Engineer: A phenylalanine on a target loop lies against the second and third helices of our 67-residue minibinder. The target is a GyrI-like domain-containing protein from Actinomycetes.

Its sequence is: MTLQDPEIITHAAQATAVVRGSVGADEIAAFYDSAYSAVVQALGRQGVAPAGAALGYYLSIPTERFELEAGFPTAAPIADDGDVLASELPGGEVAHAVHAGGFESLGDSWGALMQWVGEQGRTADGRMWEVYVTEPSPETDPATLRTELYLLLTG

The starting binder is: MTLEELKKLVKKLLEKYAPNSPYFYAIWGAVAIGADYIMMKNGFSEEEKKEFKKFYFELWVELLKSR

Predicted complex (target, then binder):
Amino acid sequence: MTLQDPEIITHAAQATAVVRGSVGADEIAAFYDSAYSAVVQALGRQGVAPAGAALGYYLSIPTERFELEAGFPTAAPIADDGDVLASELPGGEVAHAVHAGGFESLGDSWGALMQWVGEQGRTADGRMWEVYVTEPSPETDPATLRTELYLLLTG
Amino acid sequence: MTLEELKKLVKKLLEKYAPNSPYFYAIWGAVAIGADYIMMKNGFSEEEKKEFKKFYFELWVELLKSR
Repeated sequence: MTLQDPEIITHAAQATAVVRGSVGADEIAAFYDSAYSAVVQALGRQGVAPAGAALGYYLSIPTERFELEAGFPTAAPIADDGDVLASELPGGEVAHAVHAGGFESLGDSWGALMQWVGEQGRTADGRMWEVYVTEPSPETDPATLRTELYLLLTG
Repeated sequence: MTLEELKKLVKKLLEKYAPNSPYFYAIWGAVAIGADYIMMKNGFSEEEKKEFKKFYFELWVELLKSR
């Protein structure tokens, strides 16, 4: 119900502008707030618009630390600017689905996607990312929120 | 960490960042994933997880209403 339209697709590598961090779970909010602000400022200095919605990229399955990149897709690689880096979401086969609803169940959707991938006989790489596609609105009902989930698969 | 400690942490984090951030949605998403990890690591029961989810939803409604 929460996880919609799981499928395996070929993802083209996607250039990004991000801040990279290694943070504990209690540090993620501060990291995202700082990272997105820094990326927007760096893109502004280069005269570049984001090519899409904000994203969070997990470089591995979390343990005590989350290895993260937070930022925006770009049409082409940017110039590095302080902590803001030109980076890339990996190309290859991915499992893709949409999380429909509030963020309180986002982890449930990731679990469901991983289970679905196993049912397809495939194996997750460990790299995964979220795209926060819902445009903010004062009147937004959490049930209308949509988050795209991408799980890189092994070859 | 206990359920009540997690609620306090999450509320503190979201009250600090939510009112003024143009990246509000991404922050709420990130905090949810961090909380889910904390609940898994601390062996929260299914009932405790359900209670946290209800709390998180209600907090969203409360903070959005105050904007």

Analyst: That is the target's Phe103. Every structure and binding outcome here is a prediction from a modelled interface, not a measurement.

Engineer: The first round pairs Y17E with A26F. Is the effect on affinity positive, negative, or null?

Analyst: Negative, as predicted, with no reliable placement of the binder. Originally, Tyr17 in its first helix covers target Ala29, Ala30 and Asp33, while Ala26 in its second nestles against target Tyr32, Tyr36 and Tyr132. Glutamate could repel Asp33, or phenylalanine could crowd the tyrosines.

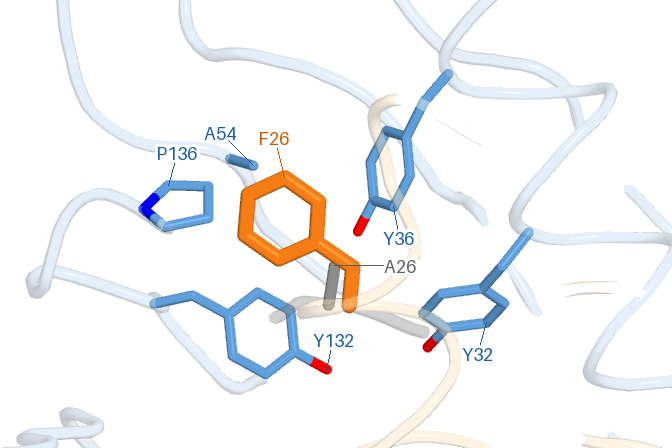
A26F near target Tyr32, Tyr36 and Tyr132, with the old side chain gray, the new one orange and target residues blue. These views use one predicted model apiece and draw its polar contacts as dashes; the text goes by what most predictions agree on, which may be fewer bonds.

Engineer: Does Y23F disrupt association with the target?

Analyst: No, predicted association is about the same, and the start remains the incumbent. Either ring in this binder loop rests on target Tyr36, Val40 and Phe72, so the hydroxyl seems dispensable.

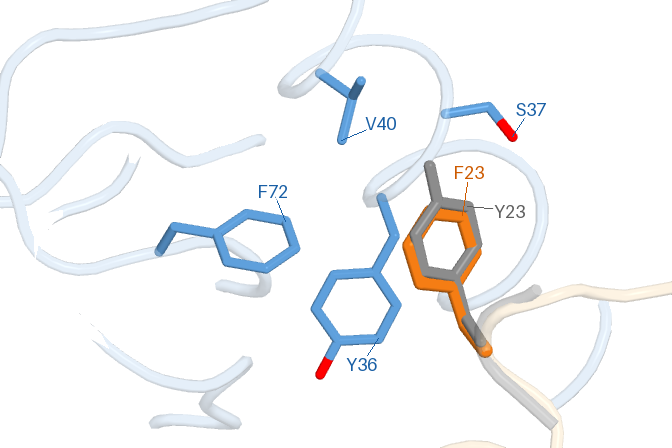
Y23F beside target Tyr36, Val40 and Phe72.

Engineer: After Y25N, how well does the binder bind?

Analyst: Better in the prediction, so the mutation is kept. In the binder's second helix, Tyr25 lies across target Phe103, Thr134, Glu135, Pro136 and Leu145. Asparagine retains Phe103 and Pro136 and hydrogen-bonds to the Thr134 backbone, while binder Leu64 gains target Ser137. A well-placed amide may be worth more here than a broad ring.

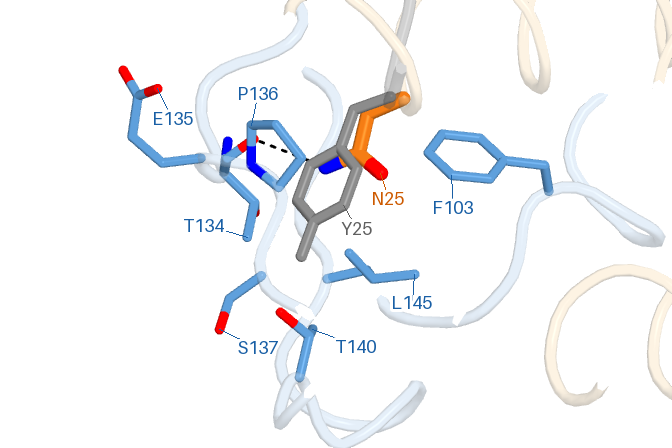
Y25N beside target Phe103, Thr134 and Pro136.

Engineer: Is complex formation favoured or disfavoured by K53M?

Analyst: Disfavoured in the model, so Lys53 stays. From the binder's third helix, it touches target Glu104 and forms a salt bridge with Asp108. Methionine reaches target Glu104 and Ser105 but has no charge to pair, which probably explains the loss.

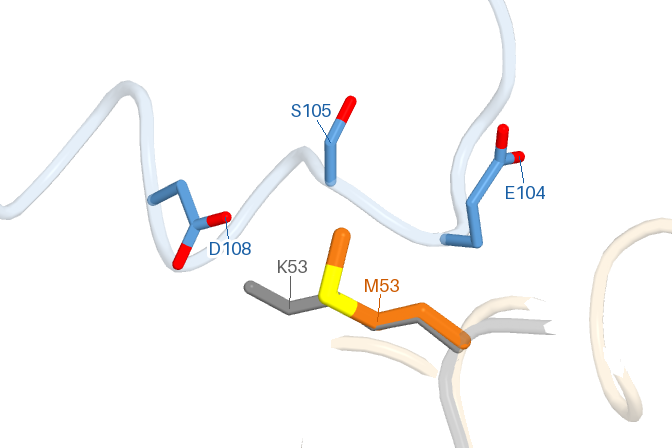
K53M with target Glu104, Ser105 and Asp108.

Engineer: Is W60I predicted to improve on the incumbent?

Analyst: No, it is a step backward. Trp60, in the binder's third helix, spans target Phe103, Thr140, Pro142 and Leu145, whereas isoleucine only grazes Pro142. It appears too short for this largely nonpolar patch.

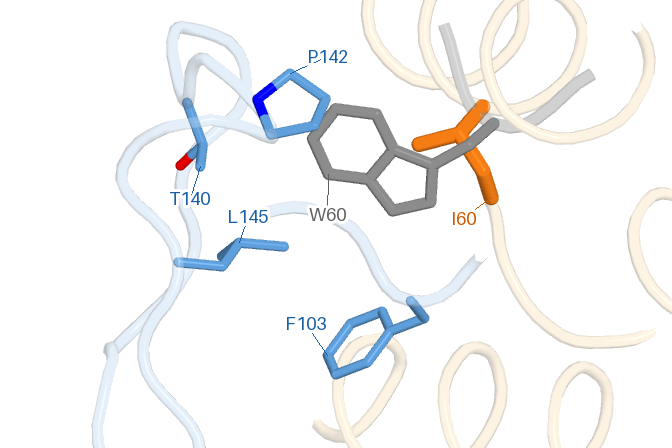
W60I facing target Phe103, Pro142 and Leu145.

Engineer: What effect do W28I and G29W together have on affinity?

Analyst: A strongly negative predicted effect, with no dependable bound structure. In the incumbent's second helix, Trp28 leans on target Phe103, and Gly29 just brushes Phe103, Leu106 and Tyr132. Tryptophan may not fit where glycine sits, although losing the ring at 28 could also matter.

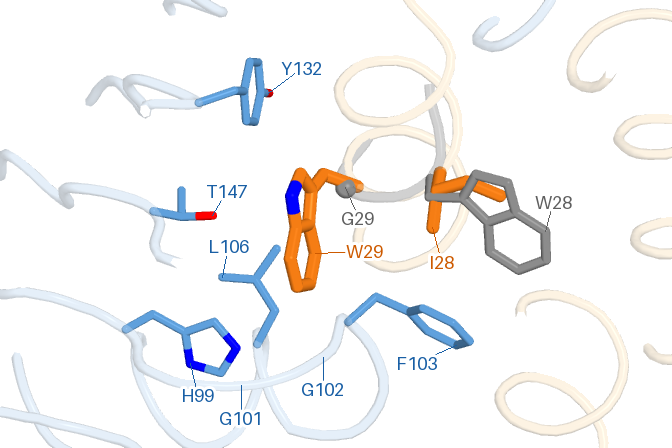
W28I and G29W near target Phe103, Leu106 and Tyr132.

Engineer: Does combining I27W, I33Q and K41N disrupt association?

Analyst: Yes, severely in the prediction, which settles on no clear arrangement. Along the incumbent's second helix, Ile27 meets target Ala29 and Asp33, Ile33 meets target Tyr58 and Leu106, and Lys41 forms a salt bridge with target Glu64. Added bulk, added polarity and lost charge are all plausible causes.

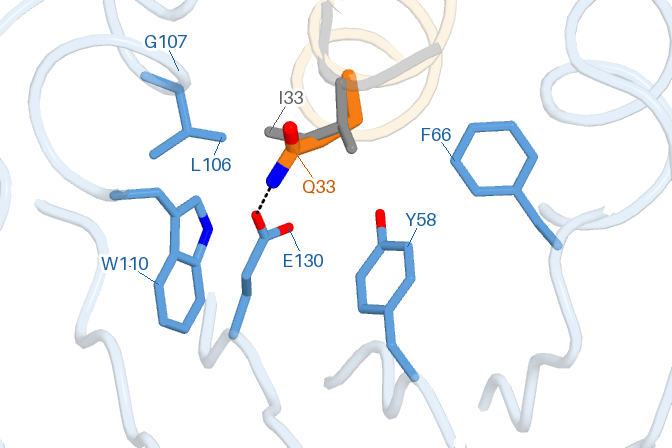
I33Q among target Tyr58, Phe66 and Leu106.

Engineer: How well does the binder bind after W60Y?

Analyst: It is expected to bind better, and this becomes the incumbent. Tyrosine gives up target Thr140 but keeps Phe103, Pro142 and Leu145, while binder Leu64 trades target Pro138 for Thr140. Taken with isoleucine's result, this suggests the patch suits an aromatic side chain, with a single ring fitting more comfortably.

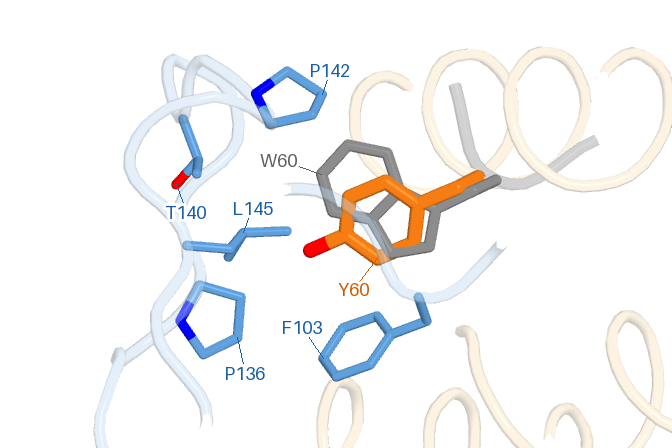
W60Y facing target Phe103, Thr140, Pro142 and Leu145.

Engineer: Does Y23I favour or disfavour complex formation?

Analyst: It is predicted to disfavour it and is dropped. Isoleucine touches target Asp33 and Tyr36 but misses Val40 and Phe72, and contacts from the binder's Leu13 and Tyr17 are lost too. Since phenylalanine is tolerated, the ring's reach seems to be what matters.

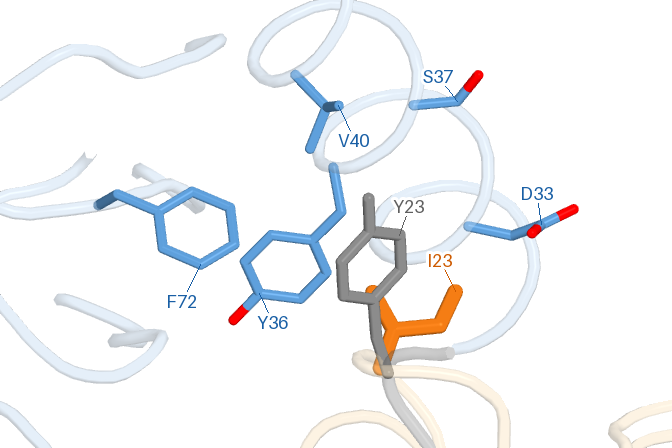
Y23I with target Asp33, Tyr36, Val40 and Phe72.

Engineer: Is A26L a predicted improvement on the incumbent?

Analyst: No, a large step backward, leaving no credible docking. Binder Ala26 sits against the target's Tyr32, Tyr36 and Tyr132, apparently without room for leucine. That also fits the earlier round that included phenylalanine here.

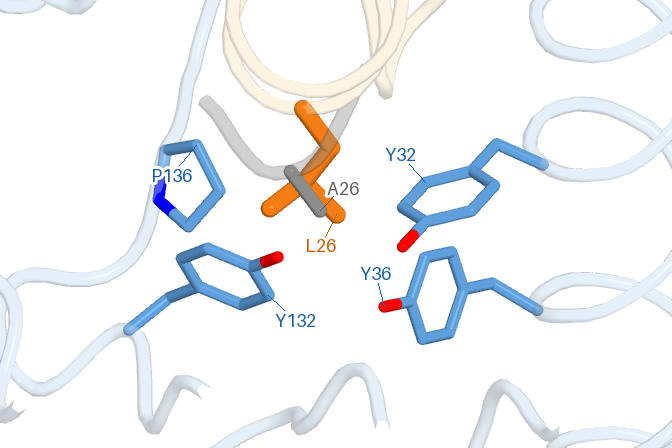
A26L among target Tyr32, Tyr36 and Tyr132.

Engineer: Take A30G with Y37V. Is the effect on affinity positive, negative, or null?

Analyst: Positive in the model, and both second-helix mutations carry forward. Binder Ala30 presses on target Ile28 and Tyr32, which glycine merely skims. Val37 keeps target Thr63 and Phe66 but loses tyrosine's hydrogen bond to the Thr63 backbone. Although binder Tyr23 gains target Ser37, the contacts don't readily explain the improvement, and neither mutation can be credited alone.

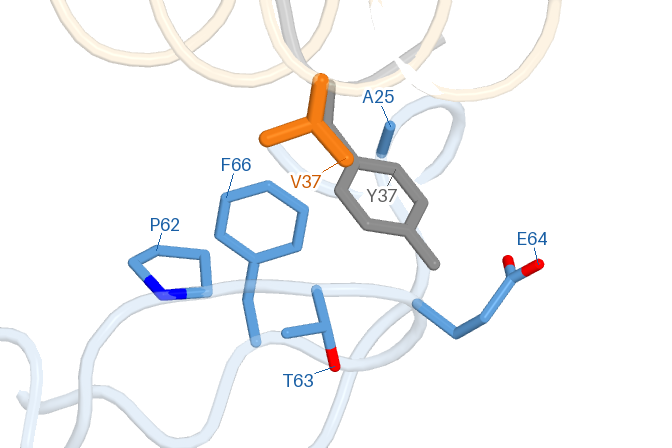
Y37V beside target Pro62, Thr63 and Phe66.

Engineer: Does F24N disrupt association?

Analyst: No, computed association hardly changes, and the incumbent stands. Phe24, early in the binder's second helix, touches target Pro136, while asparagine finds no lasting partner. That contact seems to contribute little.

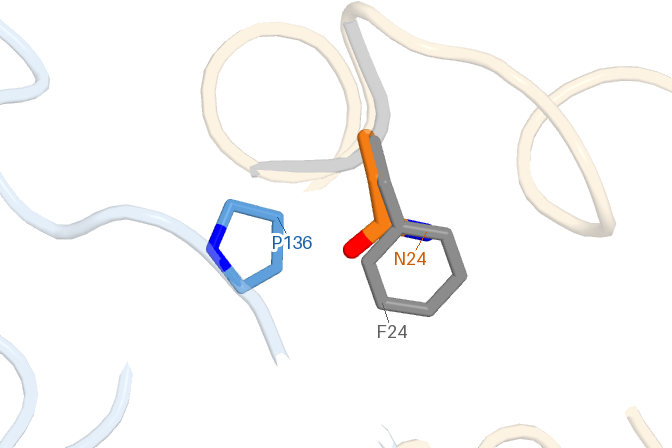
F24N near target Pro136.

Engineer: After G29A, how well does it bind?

Analyst: About as well as before, by prediction, so Gly29 stays. The added methyl turns glancing contact with target Phe103 and Tyr132 into packing. There seems to be room for it, but no reward.

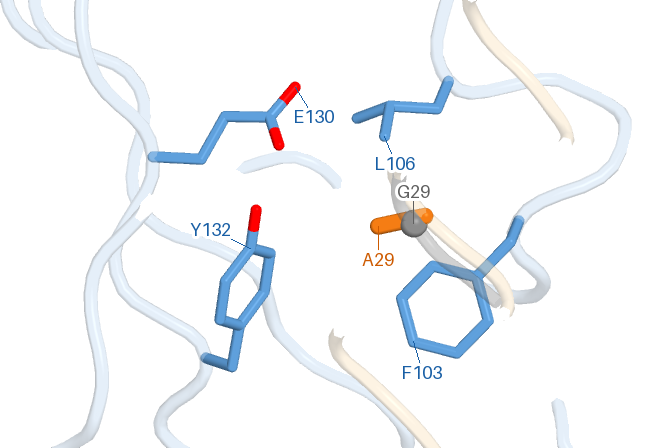
G29A with target Phe103, Leu106 and Tyr132.

Engineer: Is complex formation favoured or disfavoured by I27R?

Analyst: Heavily disfavoured in the model. Binder Ile27 lies against Ala29 and Asp33 on a target helix. Arginine forms a salt bridge with Asp33 but loses Ala29, and the charge pair apparently cannot replace compact nonpolar packing.

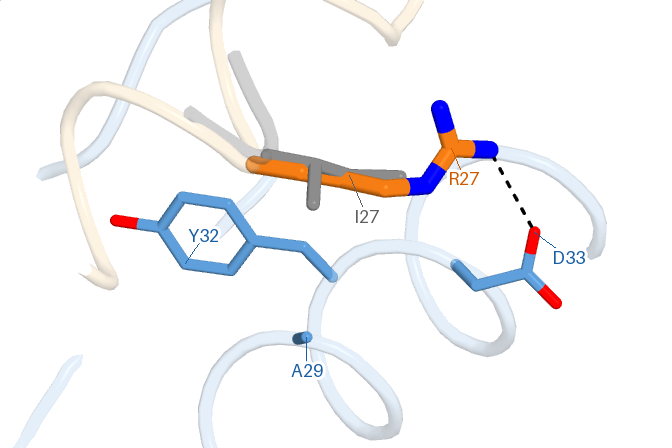
I27R against target Ala29, Tyr32 and Asp33.

Engineer: Are L9F, F24Y and I33H together predicted to improve on the incumbent?

Analyst: No, the variant is roughly equal and is not kept. Binder positions 9 and 24 still touch target Asp26 and Pro136, respectively. His33 keeps isoleucine's contacts with target Tyr58, Phe66 and Leu106 and adds a hydrogen bond to Glu130, but binder Tyr23 slips off target Val40 and Phe72. Gains and losses may cancel.

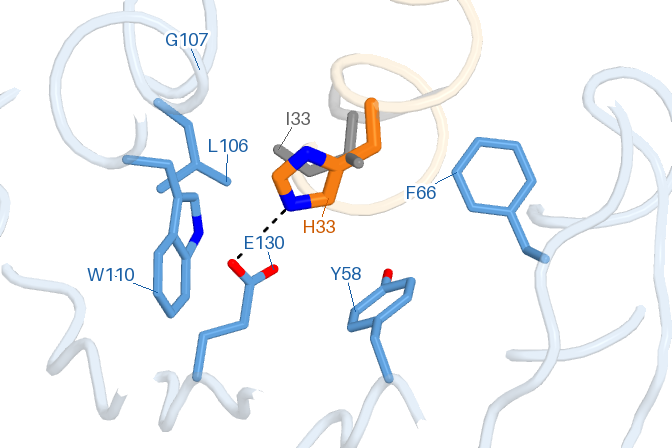
I33H among target Tyr58, Phe66, Leu106 and Glu130.

Engineer: Is the effect of A32E on affinity positive, negative, or null?

Analyst: Essentially null in the prediction, so Ala32 stays in the binder's second helix. Glutamate exchanges target Phe103 for Leu106 and hydrogen-bonds to the Gly107 backbone. Binder Asp36 loses its own bond to that backbone, so this looks like an even trade.

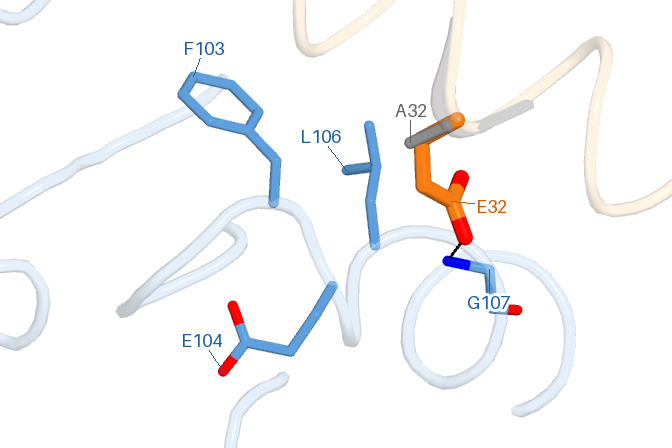
A32E near target Phe103, Leu106 and Gly107.

Engineer: Do Y17F, N25T and G29F together disrupt association?

Analyst: Yes, badly, according to a prediction that yields no trustworthy complex. The mutations remove the hydroxyl from binder Tyr17, replace the Asn25 that bonds to target Thr134, and put a ring where Gly29 faces target Phe103. Crowding at 29 would fit the round containing G29W, though neither round isolates it.

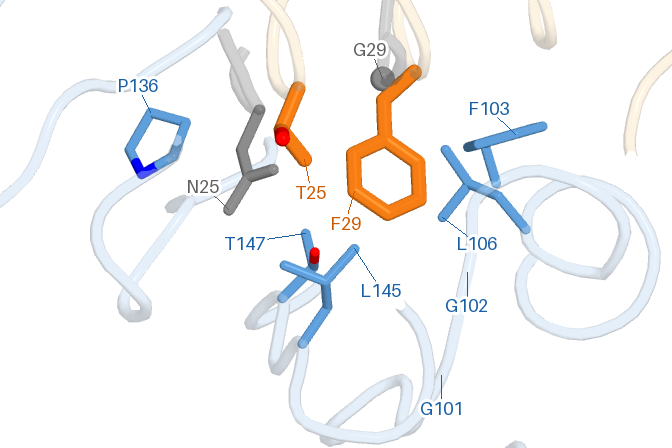
N25T and G29F near target Phe103, Leu106 and Pro136.

Engineer: How well does it bind after P19K, Y23F and V37Y?

Analyst: Better, as modelled, and all three enter the incumbent. Binder position 19, in the first helix, has no persistent target contact either way. Phe23 keeps tyrosine's target partners, Tyr36, Ser37, Val40 and Phe72. Where valine touches target Thr63 and Phe66, the restored Tyr37 reaches Ala25, Pro62 and Phe66 and hydrogen-bonds to the Thr63 backbone. That may help, but the gain belongs to the combination, especially as an earlier pair improves while removing this tyrosine.

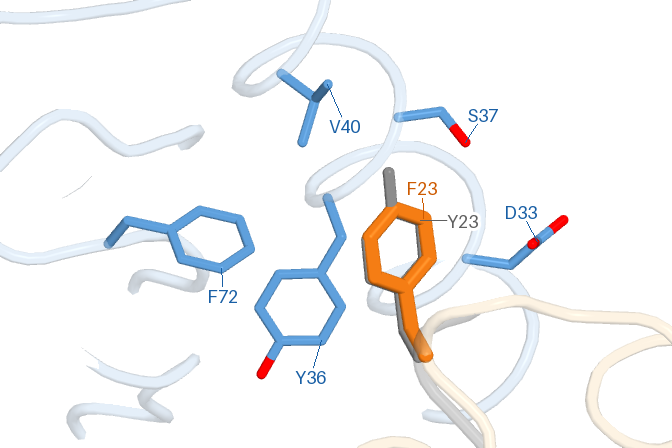
Y23F beside target Tyr36, Ser37, Val40 and Phe72.

Engineer: Is complex formation favoured or disfavoured by Y17L with D36S?

Analyst: Disfavoured in the prediction, so neither is kept. Binder Leu17 holds target Ala29 and Ala30 but loses tyrosine's contact with Asp33. In the binder's second helix, Ser36 scarcely reaches target Gly107, whose backbone hydrogen-bonds to Asp36. Either loss could be responsible.

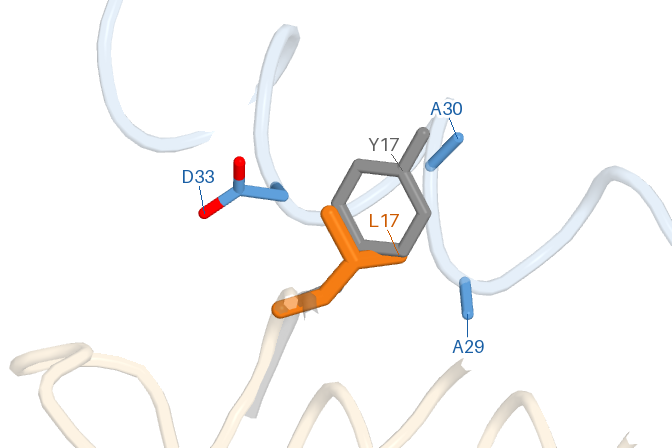
Y17L against target Ala29, Ala30 and Asp33.

Engineer: Which design ranks best overall?

Analyst: The one carrying P19K, Y23F, Y25N, A30G and W60Y. It is predicted to bind far better than the start, with a confidently modelled interface.

Its sequence is: MTLEELKKLVKKLLEKYAKNSPFFNAIWGGVAIGADYIMMKNGFSEEEKKEFKKFYFELYVELLKSR

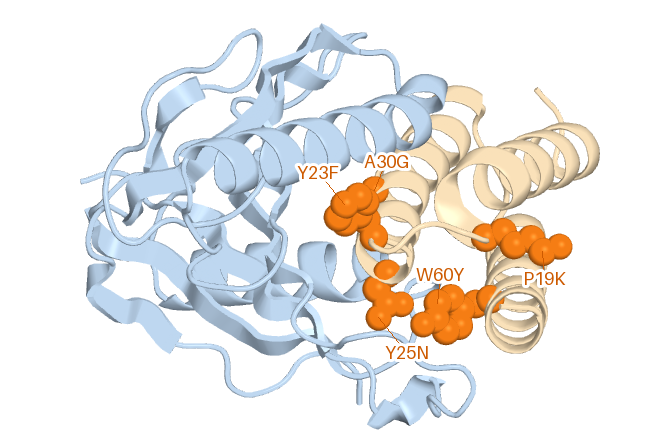
The whole final complex, with the target pale blue, the binder pale orange and side chains that differ from the start as orange spheres.

Engineer: What does this target want from a binder?

Analyst: The predictions favour a closely fitting second helix flanked by aromatic rings. On the binder, that means a ring at 23 to reach target Val40 and Phe72, and tyrosine at 60 against target Phe103, Pro142 and Leu145. They also favour Asn25 for the target's Thr134 backbone, Ile27 for its Ala29, and Lys53 for its Asp108. The binder's Tyr17, Gly30, Asp36 and Tyr37 belong to the best design, but their evidence comes only from combined mutations. Positions 24 and 32 look more permissive.

The predictions argue for keeping the closest-facing binder positions small, with alanine at 26 and glycine or alanine at 29. They argue against bulk there, against isoleucine in place of the rings at 23 and 60, against removing the charge at 53, and against trading the nonpolar packing at 27 for a salt bridge.